Antibody Fv binding to the RNase adapter protein RapZ

The target was the RNase adapter protein RapZ from Klosneuvirinae, or possibly one domain of it. The binding site was a largely helical surface of mixed hydrophobic and polar residues, bordered by a loop near the N-terminus.

Target sequence: MDNNYILNIERELTILTWGKSSRKFKPNESQKNFSVGMISILDYGLNLKKINGKNHELQNLIMSDKSFIQTIKSIVLEIEKNNYNTISICCDQGRHRSVAVAEIIKKIYYPQTNIKHLDL

Starting Fv: VH: EVQLQQSGVELVRAGSSVKMSCKASGYSLTRLIMNWVKQRPGQGLEWIGYNYLYIDKIAYNEKFKGKTTLTVDKSSSTAYMQLRSLTSEDSAVYFCARHDVFALRQDTDYWGQGTTLTVSS VL: DIQMTQIPSSLSASLGDRVSISCRASQDISNMLNWYQQKPDGTIKLLIYFAKNSASGVPSRFSGSGSGTDYSLTISNLEQEDIATYFCQQDYSNSATFGGGTKLEIK

All structures and outcomes were computed, and none was measured. Numbering is sequential along each chain, not by an antibody scheme. Binder residues are marked VH or VL, and unmarked residues belong to the target. The starting Fv served as the first lead.

Round 1 combined VH Y54→H, VH F102→L and VH L104→V. The tyrosine had touched M63 and K107. In CDR-H3, the phenylalanine had lain against M63, I69, I72, I108 and Y109, and the leucine against L7, K73, V76, L77 and Y109. Against the current lead, the variant was predicted to be far worse. No reliable binding pose emerged, perhaps because smaller side chains underfilled both hydrophobic patches.

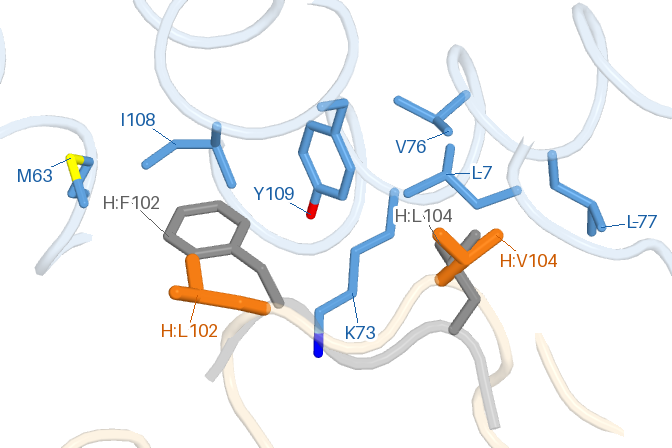
VH F102→L and VH L104→V with M63, V76, L77 and Y109; old side chains are gray, new ones orange and target residues blue. In every panel, a dashed line is a polar contact in that particular model; some don't hold up in repeat predictions, and the text doesn't count them.

Round 2 tested VH R31→W, VH Y52→F and VH F102→W. The arginine had touched I108, the tyrosine had contacted M63 and S64 and hydrogen-bonded to the M63 backbone, and the phenylalanine had occupied the patch around I69. The variant showed a loss in predicted affinity. VH W31 added M63 and K107, and VH W102 added K73, while VH F52 kept only S64. The extra aromatic contact apparently did not guarantee a better fit.

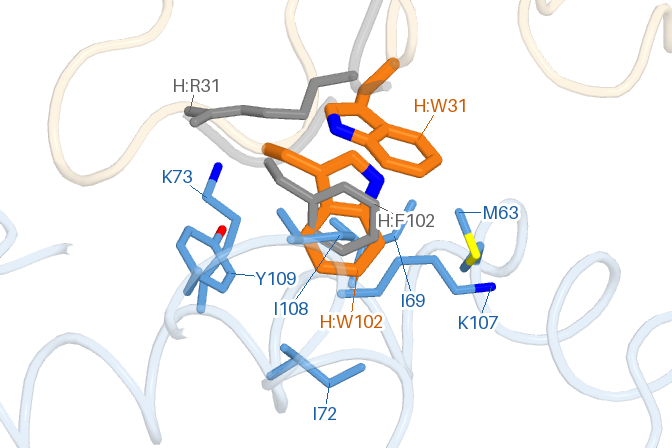
VH F102→W and VH R31→W with M63, K73, K107 and I108.

Round 3 introduced VH Y52→W and VH K57→S near S64, VH L104→Y at the V76 patch, and VH R105→N, where arginine had touched N3. Relative to the current lead, the modelled interaction became much weaker. The Fv could not be placed with confidence. A bulky, polar-tipped tyrosine may have suited the leucine's site poorly.

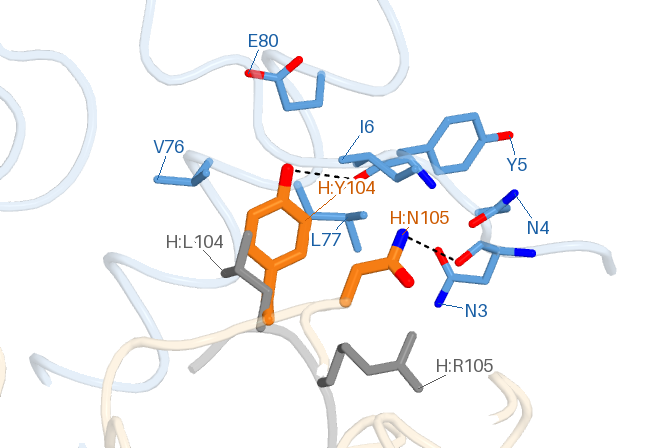
VH L104→Y and VH R105→N with N3, Y5, V76 and L77.

Round 4 made VH T30→K, VH F102→T and VL D91→A. The threonine had lacked a stable contact, the phenylalanine had covered the I69 patch, and the aspartate's backbone had hydrogen-bonded to K66. The prediction was far worse than for the current lead. No dependable complex formed, plausibly because a small polar side chain could not replace the ring's hydrophobic surface.

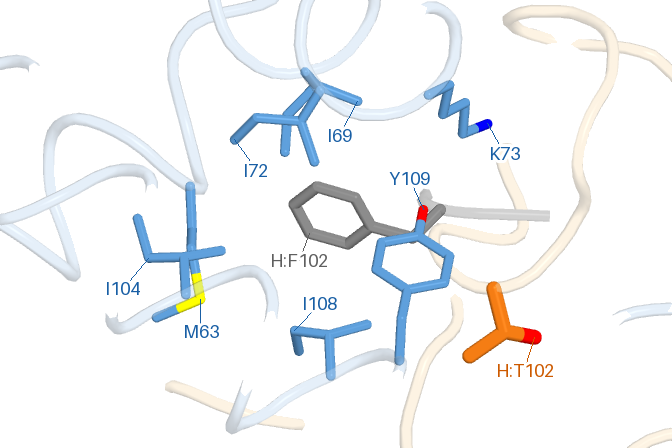
VH F102→T with M63, I69, I108 and Y109.

Round 5 comprised VH A103→P, VH R105→L, VH Q106→E and VL A96→S. The VH A103 backbone had hydrogen-bonded to K73, the next two residues had lain by N3, and VL A96 had made no lasting contact. Computed affinity fell sharply. The pose was uncertain, and proline may have distorted the loop backbone facing K73.

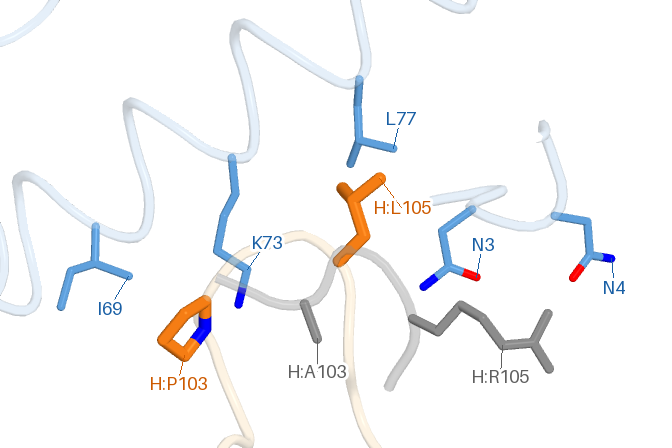
VH R105→L and VH A103→P, overlaid on the lead's pose, with N3, I69 and K73.

Round 6 joined VH Y52→F and VH Y54→F, both beside M63, with VH A103→L at the K73 hydrogen bond and VH Q106→D, where glutamine had grazed N3. These replacements made the predicted interaction much weaker. VH F54 gained I108 and VH L103 kept the bond, but VH F52 scarcely reached the target. VH V101 also lost I69 and VH F102 lost I72, suggesting that CDR-H3 had shifted.

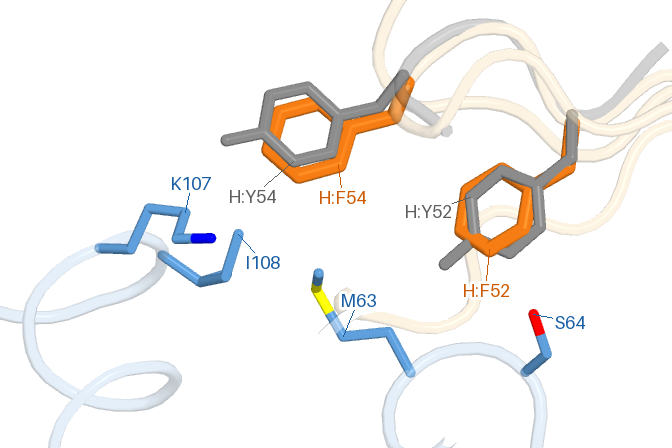
VH Y54→F and VH Y52→F with M63, S64, K107 and I108.

Round 7 tested VH I55→A, VH A103→L, VH L104→G and VH R105→N. The old residues had contacted N60, K73, the V76 patch and N3, respectively. The variant was computed to be far worse than the current lead. It had no well-defined pose, possibly because glycine left the patch bare and loosened the loop.

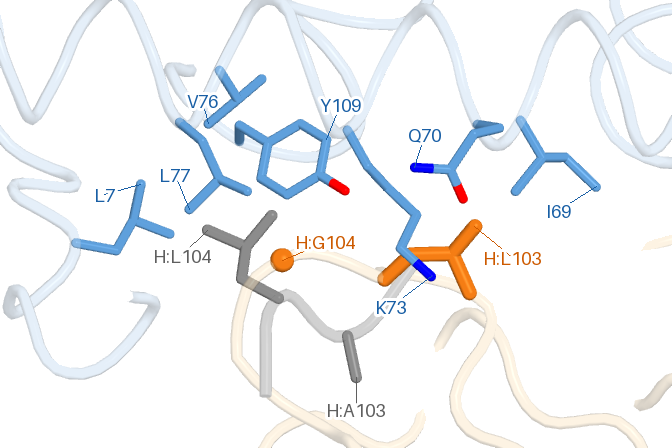
VH L104→G and VH A103→L, overlaid on the lead's pose, with L7, K73, V76 and L77.

Round 8 combined VH R105→V, at the N3 contact, with VL L33→V and VL K52→S, at positions without stable target contacts. The variant gained predicted affinity and became the current lead. VH V105 only brushed N3 and neither VL position engaged the target, so the contacts did not explain the gain. Removing two positive charges may have eased the approach to a lysine-bearing site.

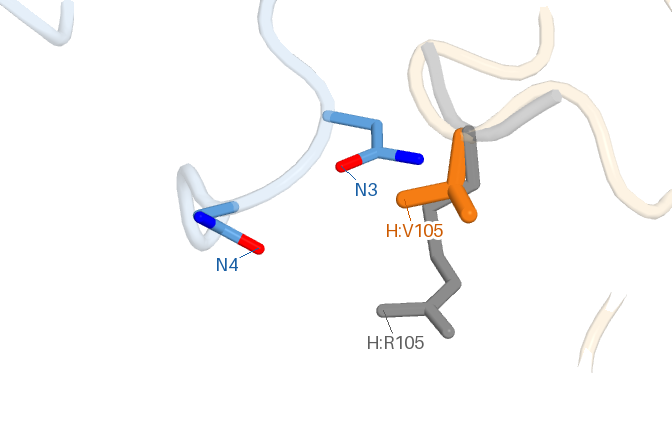
VH R105→V with N3 and N4.

Round 9 introduced VH Y52→W, VH Y54→L, VL S30→R and VL M32→F. VH Y52 had bonded to the M63 backbone and touched S64, and VH Y54 had met M63 and I108. The serine had no regular partner, while the methionine had rested on K66 and Q70. The modelled interaction became stronger, and all four replacements were kept. VL R30 formed a hydrogen bond to S67, and VL F32 retained K66 and Q70. VH W52 touched S64 without the old bond, and VH L54 touched M63. The new polar contact and a more rigid surface against K66 may both have helped.

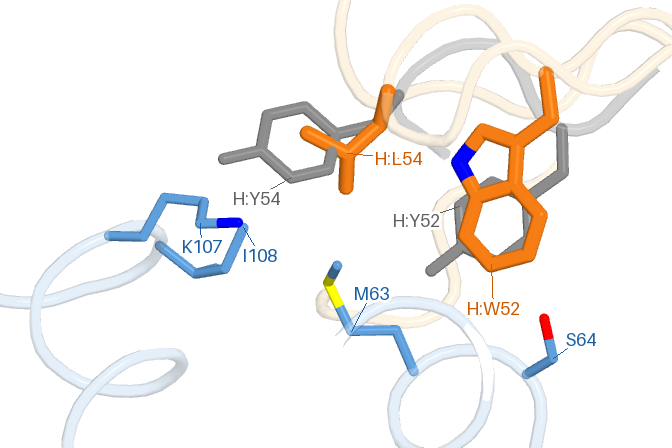
VH Y54→L and VH Y52→W with M63, S64 and I108.

Round 10 made VH L32→A, VH I33→E, VL Y92→L and VL S95→R. Of the old residues, only the tyrosine had reached the target, grazing K66. The variant was predicted to be better and became the current lead. VL L92 settled against K66, although VH V105 lost a contact with N4. Leucine may have fitted the lysine's aliphatic stem better, but indirect effects of the other replacements could not be excluded.

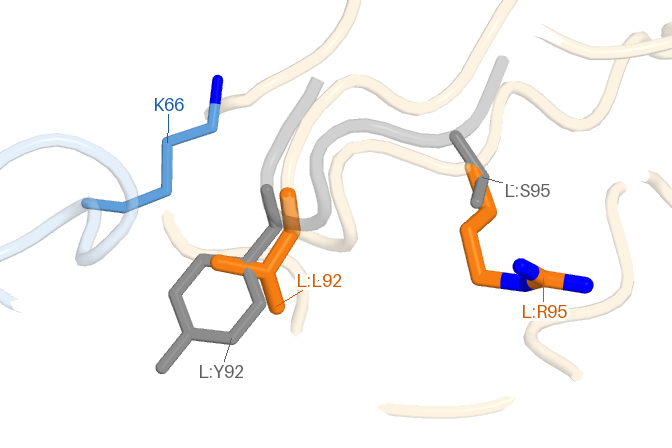
VL Y92→L and VL S95→R with K66.

Round 11 tested VH I55→F, VH V105→L and VL N94→H. The isoleucine had contacted N60 and M63, the valine had brushed Y5, and the asparagine had hydrogen-bonded to K66 and the S64 backbone. A large loss in computed affinity followed. VH F55 kept the same partners and VH L105 met N3 and Y5, but VL H94 merely rested on S64. Losing the asparagine's hydrogen bonds was a likely cause.

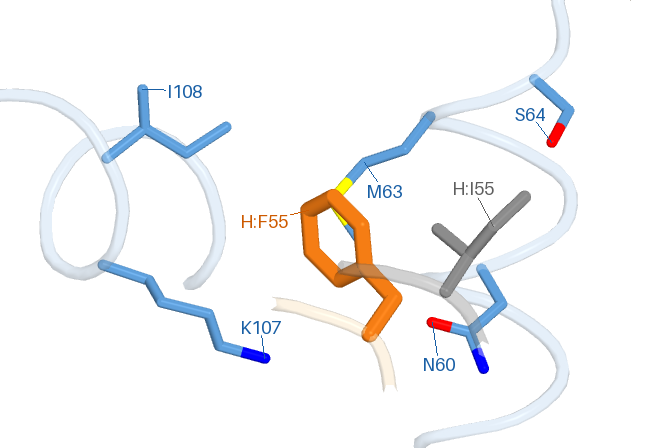
VH I55→F with N60, M63 and S64.

Round 12 combined VH L104→F at the V76 patch, VH V105→I near Y5, VL F50→Y at a Q70 contact, and VL N94→D at the bonds to S64 and K66. Relative to the current lead, the predicted interaction was weaker. VL Y50 kept Q70, but VH F104 missed L7, and VH I105 and VL D94 had no stable contacts. VL D91 also lost its salt bridge to K66. Aspartate lacks the amide's hydrogen-bond donor, which may have unsettled this polar network.

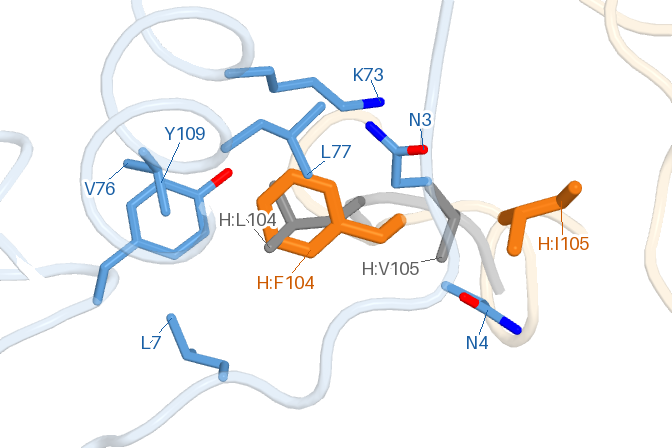
VH L104→F and VH V105→I with N3, L7, V76 and L77.

Round 13 introduced VH H99→W, VH F102→Q, VH L104→Q and VL L92→F. The histidine had grazed K66, VL L92 had packed against it, and the other two had covered the hydrophobic patches. The computed result was far worse than the current lead. No trustworthy pose was found, consistent with the cost of burying polar amides against nonpolar surfaces.

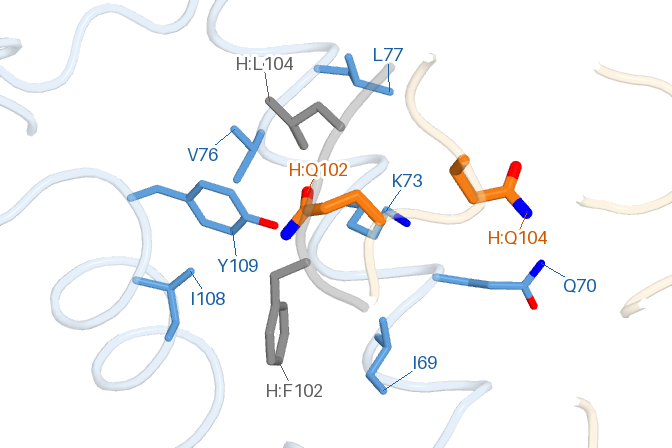
VH F102→Q and VH L104→Q, overlaid on the lead's pose, with I69, V76, I108 and Y109.

Round 14 made VH L54→F, VL F32→Y and VL L92→I. VH L54 had touched M63 and I108, VL F32 had met K66 and Q70, and VL L92 had met K66. Predicted affinity declined. VH F54 added K107 and VL Y32 hydrogen-bonded to Q70, but VL I92 hardly reached K66. VH W52 moved from S64 to M63, VH F102 stopped packing against Y109, and VL N94 lost its K66 bond. The new contacts seemed to have come at the expense of more useful ones.

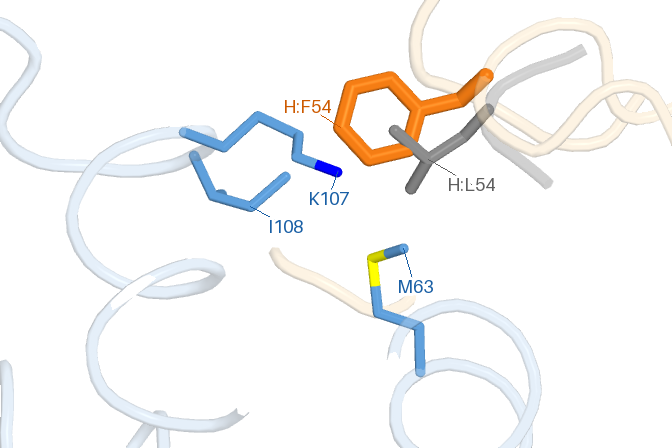
VH L54→F with M63, K107 and I108.

Round 15 tested VH L54→S, VH L104→F and VL L92→T. These leucines had contacted M63 and I108, the V76 patch, and K66, respectively. The replacements made the modelled interaction much weaker. VH S54 disengaged, VL T92 only skimmed K66, and VH F104 traded K73 and Y109 for Y5, I6 and E80. VH A103 and VL N94 lost their hydrogen bonds, suggesting that the Fv had slipped across the site.

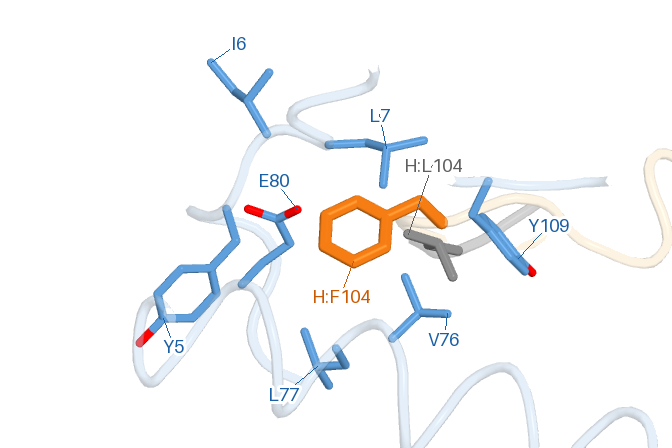
VH L104→F with Y5, I6, V76, L77 and E80.

The best design was the round 10 variant, which carried the replacements of rounds 8, 9 and 10 and was predicted to bind far better than the starting Fv, in a confidently modelled pose.

Final Fv: VH: EVQLQQSGVELVRAGSSVKMSCKASGYSLTRAEMNWVKQRPGQGLEWIGYNWLLIDKIAYNEKFKGKTTLTVDKSSSTAYMQLRSLTSEDSAVYFCARHDVFALVQDTDYWGQGTTLTVSS VL: DIQMTQIPSSLSASLGDRVSISCRASQDIRNFVNWYQQKPDGTIKLLIYFASNSASGVPSRFSGSGSGTDYSLTISNLEQEDIATYFCQQDLSNRATFGGGTKLEIK

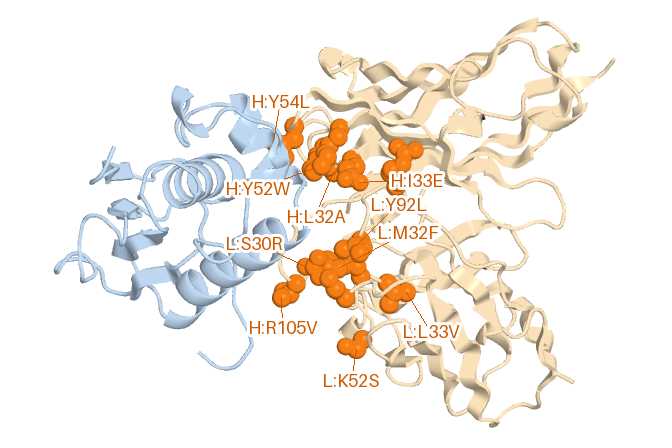
The final complex, with the target pale blue, the binder pale orange and side chains that differ from the start as orange spheres.

Because replacements always came in groups, individual preferences remained inferences. The predictions favored a CDR-H3 with VH F102 against M63, I69, I108 and Y109, VH L104 in the patch around L7, V76 and L77, and backbone hydrogen bonds from VH V101 and VH A103 to K73. Hydrophobic VH W52, VH L54 and VH I55 covered the surface around N60, M63 and S64. The favored VL surrounded K66 with nonpolar VL F32 and VL L92, acidic VL D91 and the amide of VL N94, while VL R30 bonded to S67 and VL F50 lay against Q70. The predictions disfavored variants with smaller, larger or polar residues at VH 102 or VH 104, proline or leucine at VH 103, or phenylalanine at VH 52 or VH 54, as well as those that disturbed the network around K66.